Client: Which surface of the sulfur carrier protein ThiS, from an uncultured Shewanella species, does this nanobody cover?

Target: MMNENNILEKMIYFNDKAVNIQAQFTLMQLLKQQSIDPLSVALVVNQGVVPRSLWQTQVCQNEDRIDVFTVVAGG

Starting nanobody: QVQLQESGGGLVQAGGSLRLSCAASRSISSLYSMNWYRQPPGMQRELVATIRKNGSTNYADSVKGRFTISRDRARNTVYLQMNSLKPEDTGVYYCNALRLTSGPRELEEYWGQGTQVTVSS

Consultant: Mainly the target's last strand and tail, Asp67 to Gly75, which the binder's CDR3 loop pairs with backbone to backbone. Binder Arg105 forms salt bridges with target Asp16 and Asp67, while other binder residues cover Val44 to Pro51. Numbering is sequential along each chain. All structures and binding outcomes here are computed, not measured.

Client: What about Leu107→Phe? This binder leucine rests on target Phe69 and makes backbone hydrogen bonds with Thr70 and Val72.

Consultant: The variant is a better predicted binder and becomes the working design. Phenylalanine keeps those contacts and also reaches target Ala42 and Val44, probably filling this hydrophobic patch more completely.

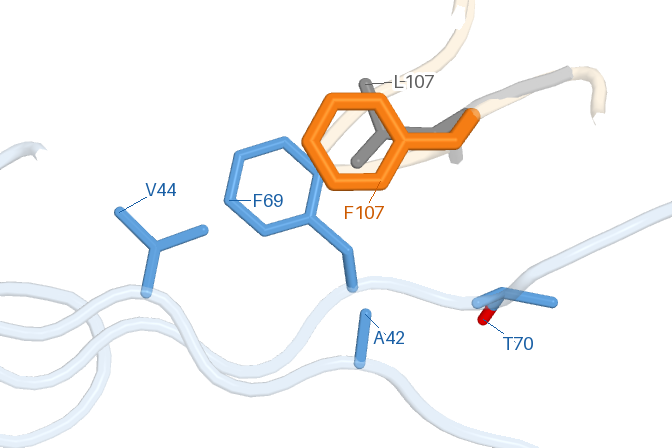
Leu107→Phe by Ala42, Val44, Phe69 and Thr70, with the old side chain gray, the new one orange and target residues blue. Here and below, any dashes link polar atoms that lie close in one sampled model; the text follows the consensus of the predictions, so the two can differ.

Client: And Tyr32→Gln, Glu106→Arg and Phe107→Tyr together? Tyr32 contacts target Val49 and Gln47's backbone, Glu106 grazes the strand, and Phe107 fills that patch.

Consultant: Computed binding goes down sharply. Gln32 has no lasting contact, Arg106 lies against target Val72, and Tyr107 keeps phenylalanine's partners. This variant cannot separate their effects.

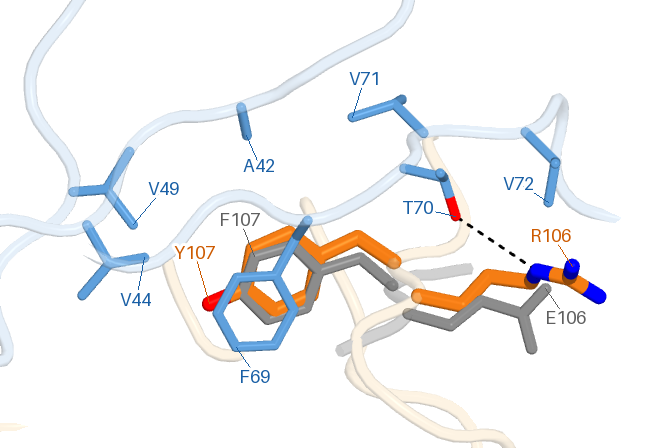
Phe107→Tyr and Glu106→Arg near target Ala42, Val44, Phe69 and Val72.

Client: What does Asn58→Ser do in CDR2, where the asparagine has no regular target partner?

Consultant: Predicted binding is about the same. Serine finds no partner either, so Asn58 stays.

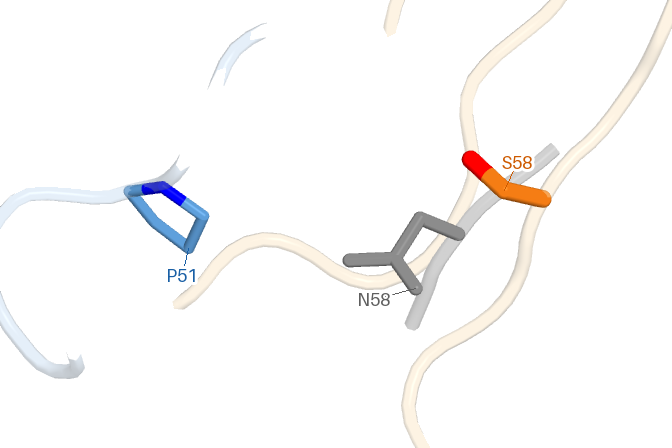
Asn58→Ser near target Pro51.

Client: How about Glu108→Leu? The glutamate lies against target Val72 and Gly74.

Consultant: Computed binding hardly moves, and Glu108 stays. Leucine touches the same residues, suggesting that the charge is dispensable.

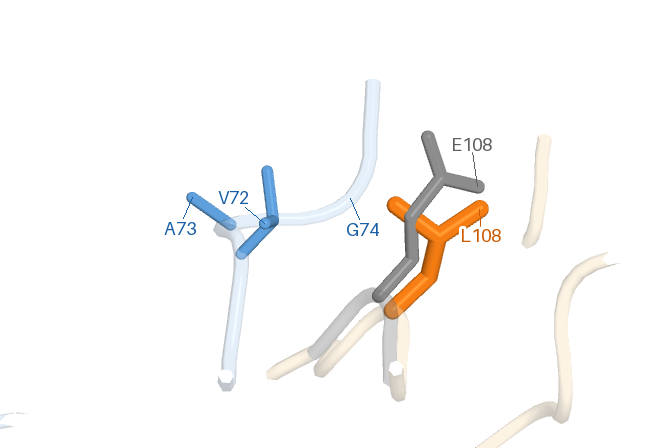
Glu108→Leu beside target Val72, Ala73 and Gly74.

Client: What of Phe107→Tyr alone, on the ring that meets target Ala42, Val44 and Phe69?

Consultant: It is predicted to weaken binding greatly, and no reliable complex emerges. The added hydroxyl is probably costly to bury among nonpolar side chains, which could also explain the triple mutation's result.

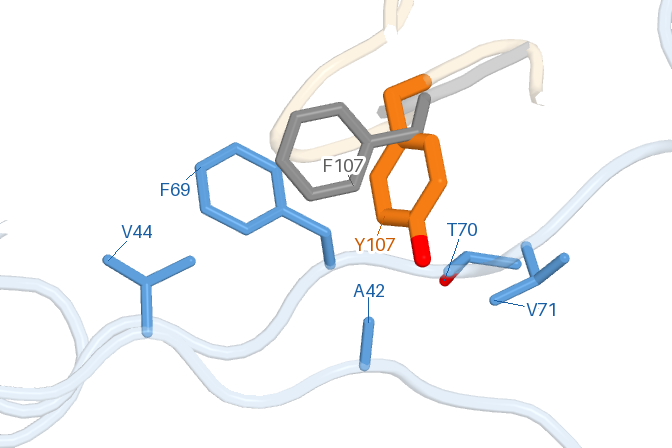
Phe107→Tyr by target Ala42, Val44, Phe69, Thr70 and Val71.

Client: And Glu108→Asp, shortening the side chain beside target Val72 and Gly74?

Consultant: This is a far poorer predicted binder, with no trustworthy placement on the target. Since leucine is tolerated, the cause may be aspartate's charge sitting close to the backbone, or its poor suitability for strands.

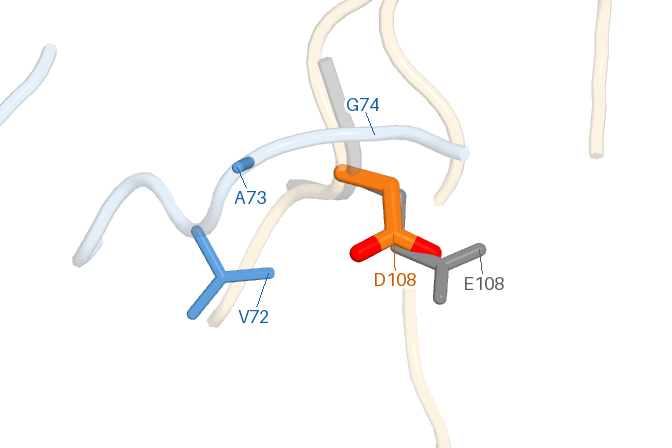
Glu108→Asp beside target Val72, Ala73 and Gly74.

Client: What happens with Tyr110→Thr, where the ring leans on target Gly74?

Consultant: Predicted binding holds level, so Tyr110 stays. Threonine only brushes Gly74, while binder Gln1 gains a hydrogen bond to target Gly75's backbone. The ring seems nonessential.

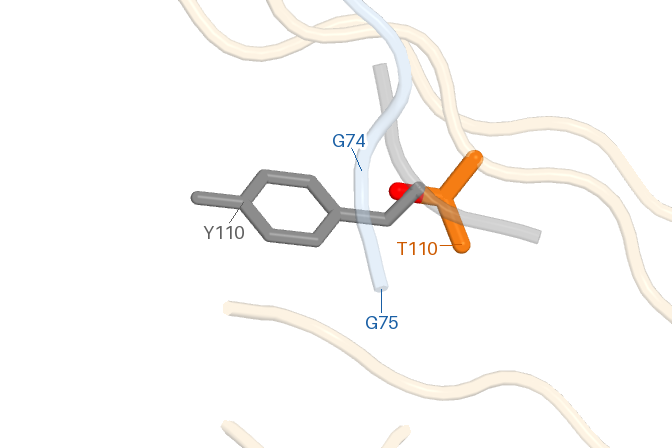
Tyr110→Thr near target Gly74 and Gly75.

Client: Suppose Tyr32→Ile accompanies Glu108→Leu. The tyrosine contacts target Gln47 and Val49, and the glutamate Val72 and Gly74.

Consultant: The pair is predicted to diminish binding. Leu108 keeps its neighbors, but Ile32 loses the hydrogen bond to Gln47 and scarcely reaches Val49. Because Glu108→Leu alone is neutral, losing the tyrosine is the likelier cause.

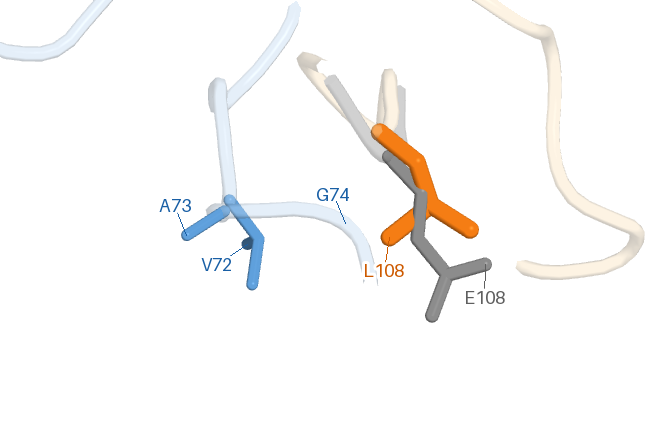
Glu108→Leu against target Val72, Ala73 and Gly74.

Client: And Arg52→Met with Asn58→Ser? Arg52 skims target Gln47 and Gly48, while Asn58 has no steady partner.

Consultant: Computed binding goes up, and both mutations enter the working design. Met52 only grazes target Gln47 and Val49, and Ser58 stays free. Serine alone is neutral, so shedding arginine's bulk or charge probably helps, though the contacts explain little.

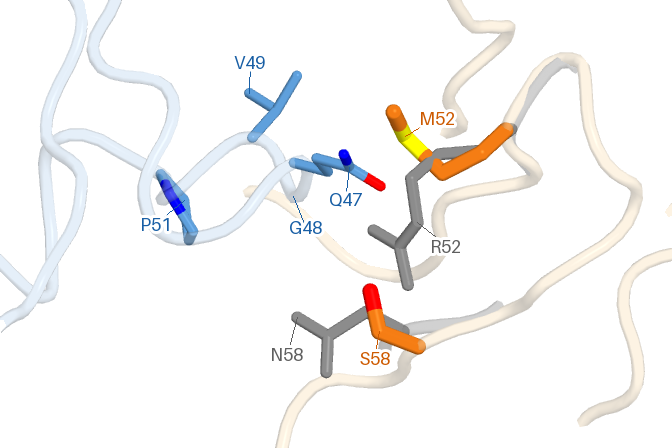
Arg52→Met and Asn58→Ser near target Gln47, Gly48, Val49 and Pro51.

Client: What about Glu106→Tyr, Glu108→Met and Glu109→Phe? All three glutamates line the target's strand and tail, with Glu109 touching Val71 and bonding through its backbone to Val72 and Gly74.

Consultant: The variant is a much poorer predicted binder, and its position on the target is uncertain. Trading three charges for large, mostly nonpolar groups may upset the strand pairing, but no single mutation can be blamed.

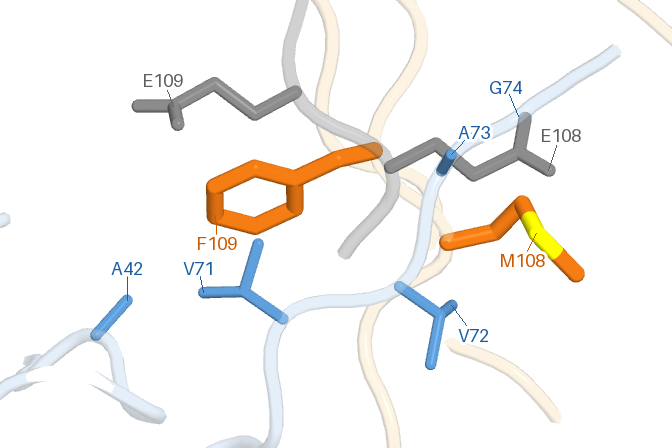
Glu109→Phe and Glu108→Met near target Ala42 and Val71 to Gly74.

Client: How do Tyr32→Gln and Ser58→Asp fare? Tyr32 now sits on target Val44 and Val49, and Ser58 has no consistent contact.

Consultant: They are predicted to weaken binding. Asp58 hydrogen-bonds to target Ser53 and touches Leu54, but Gln32 hardly meets Val49, and binder Leu47 leaves target Pro51. Lost aromatic packing may outweigh the gains, although the mutations are not separated.

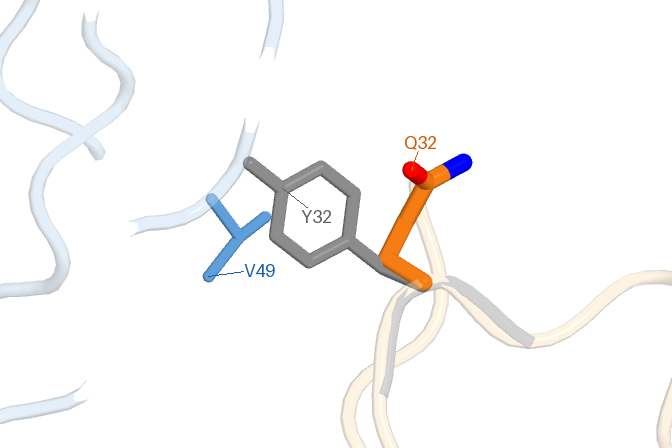
Tyr32→Gln near target Val49, with the old binder laid onto the new pose.

Client: And Met52→Thr, where methionine lightly touches target Gln47 and Val49?

Consultant: That is predicted to boost binding, so Thr52 joins the working design. It settles against target Gly48, while binder Thr50 reaches Val49 and Ser58 reaches Pro51. A smaller side chain plausibly lets CDR2 sit closer.

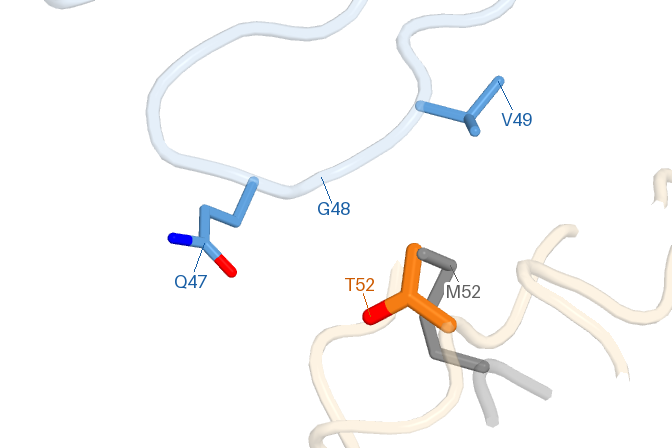
Met52→Thr beside target Gln47, Gly48 and Val49.

Client: What does Asn54→Gly do, given that the asparagine just brushes target Gln47?

Consultant: Computed binding is essentially unchanged, and Asn54 stays. Glycine makes no lasting contact and Thr52 leaves target Gly48, perhaps offset by binder Tyr32 bonding to Gln47's backbone.

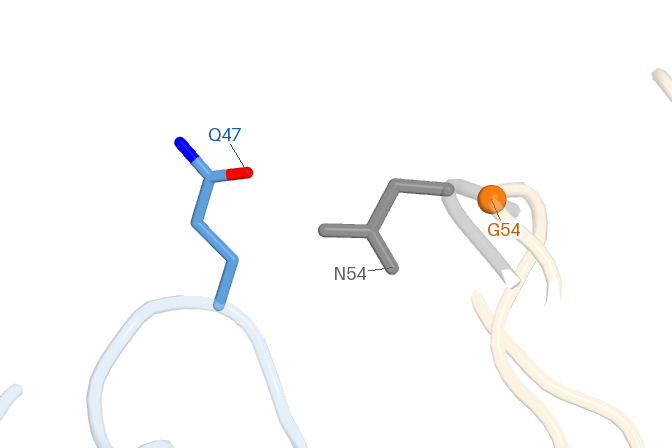
Asn54→Gly near target Gln47.

Client: How about Glu109→Leu? The glutamate touches target Val71, and its backbone pairs with Val72 and Gly74.

Consultant: Computed binding goes down steeply. Leucine retains all those contacts, yet binder Thr50, Thr52 and Ser58 lose theirs. The binder may shift, but the local contacts do not explain why glutamate is preferred.

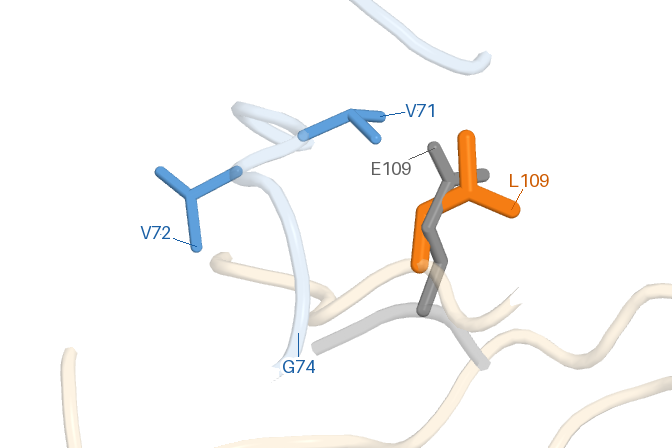
Glu109→Leu beside target Val71, Val72 and Gly74.

Client: And Tyr32→Arg, replacing the ring on target Val44 and Val49?

Consultant: It makes a far poorer predicted binder. Arginine touches Val49 and bonds to Gln47's backbone but misses Val44, and binder Leu47, Thr50 and Thr52 lose their previous partners. A flexible, charged chain probably covers these valines less well than a flat ring.

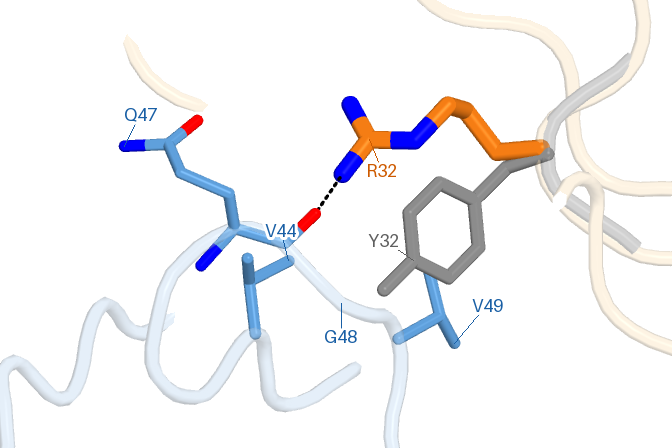
Tyr32→Arg near target Val44, Gln47, Gly48 and Val49, with the old binder laid onto the new pose.

Client: What of Thr52→Ile, where threonine rests on target Gly48?

Consultant: The mutation is predicted to diminish binding. Isoleucine merely grazes target Gln47, and the contacts gained by binder Thr50 and Ser58 disappear. Like arginine and methionine, it may be too large here, and it lacks threonine's hydroxyl.

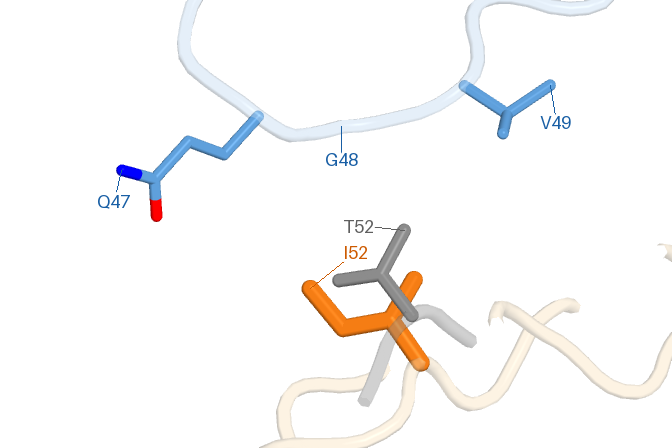
Thr52→Ile beside target Gln47, Gly48 and Val49.

Client: Suppose Thr50→Tyr comes with Tyr110→Leu. The old residues touch target Val49 and Gly74, respectively.

Consultant: Together they are predicted to weaken binding severely. Tyr50 meets target Pro51, which Ser58 no longer reaches, and Leu110 stays on Gly74. Since position 110 tolerates threonine, crowding at 50 is a reasonable but unproven suspect.

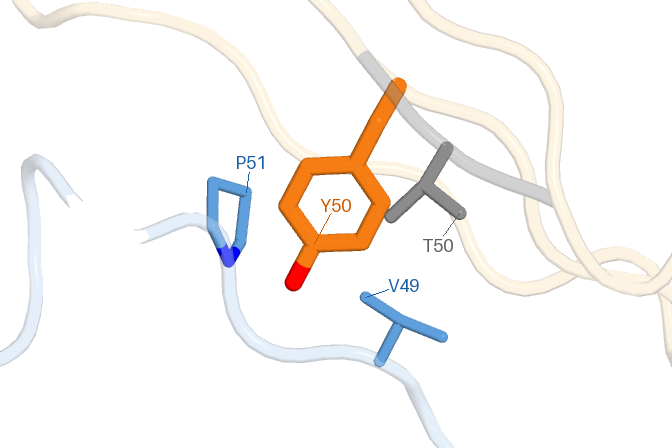
Thr50→Tyr near target Val49 and Pro51.

Client: And Lys53→Arg, Thr101→Ser and Glu108→Leu? Of the old residues, only Glu108 consistently touches the target, at Gly74.

Consultant: This variant is a better predicted binder, and all three mutations are kept. Arg53 and Ser101 have no steady contacts, and Leu108 only skims target Val72, Ala73 and Gly74. The contacts do not account for the gain, and no single mutation can be credited.

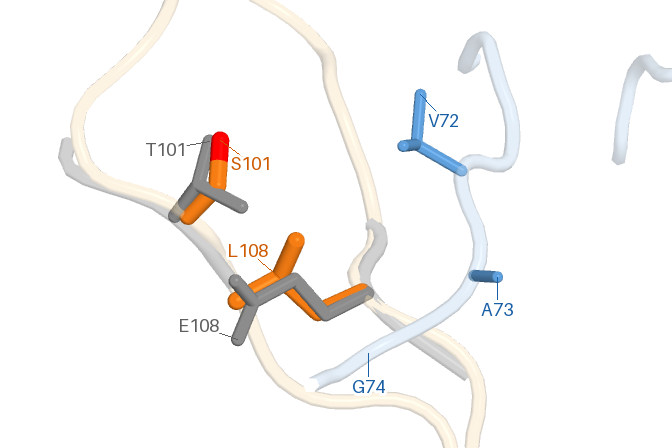
Glu108→Leu and Thr101→Ser, with target Val72, Ala73 and Gly74.

Client: Which design comes out best overall?

Consultant: That one, a far better predicted binder than the start, with a confidently modelled interface. It carries Arg52→Thr, Lys53→Arg, Asn58→Ser, Thr101→Ser, Leu107→Phe and Glu108→Leu.

Final nanobody: QVQLQESGGGLVQAGGSLRLSCAASRSISSLYSMNWYRQPPGMQRELVATITRNGSTSYADSVKGRFTISRDRARNTVYLQMNSLKPEDTGVYYCNALRLSSGPREFLEYWGQGTQVTVSS

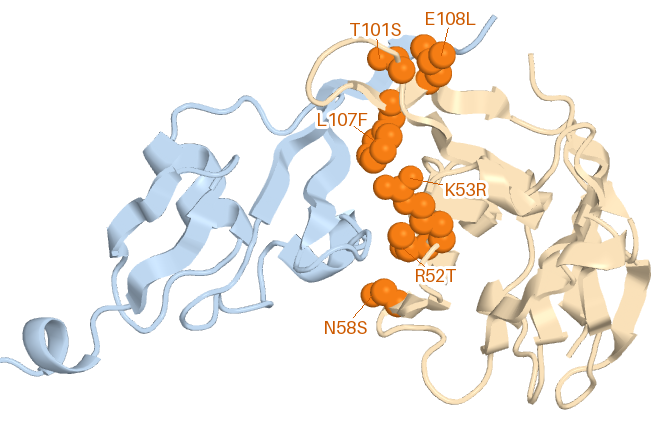
The whole final complex, with the target pale blue, the binder pale orange and side chains that differ from the start as orange spheres.

Client: So what does this target want from a binder?

Consultant: The predictions favor a CDR3 that pairs its backbone with target Thr70, Val72 and Gly74. Binder Phe107 supplies a nonpolar ring for target Ala42, Val44 and Phe69, and Glu109 is preferred beside Val71. Binder Arg105 reaches target Asn15, Asp16 and Asp67, although no variant tests its replacement.

Beside that strand, they favor binder Tyr32 over target Val44 and Val49, and small CDR2 residues, notably Thr52, which in the final model hydrogen-bonds to Val49's backbone. Binder positions 54 and 110 appear more forgiving, and 108 accepts glutamate or leucine. The predictions argue against tyrosine at 107, aspartate at 108, leucine at 109, losing the ring at 32, and large side chains at 52 and possibly 50.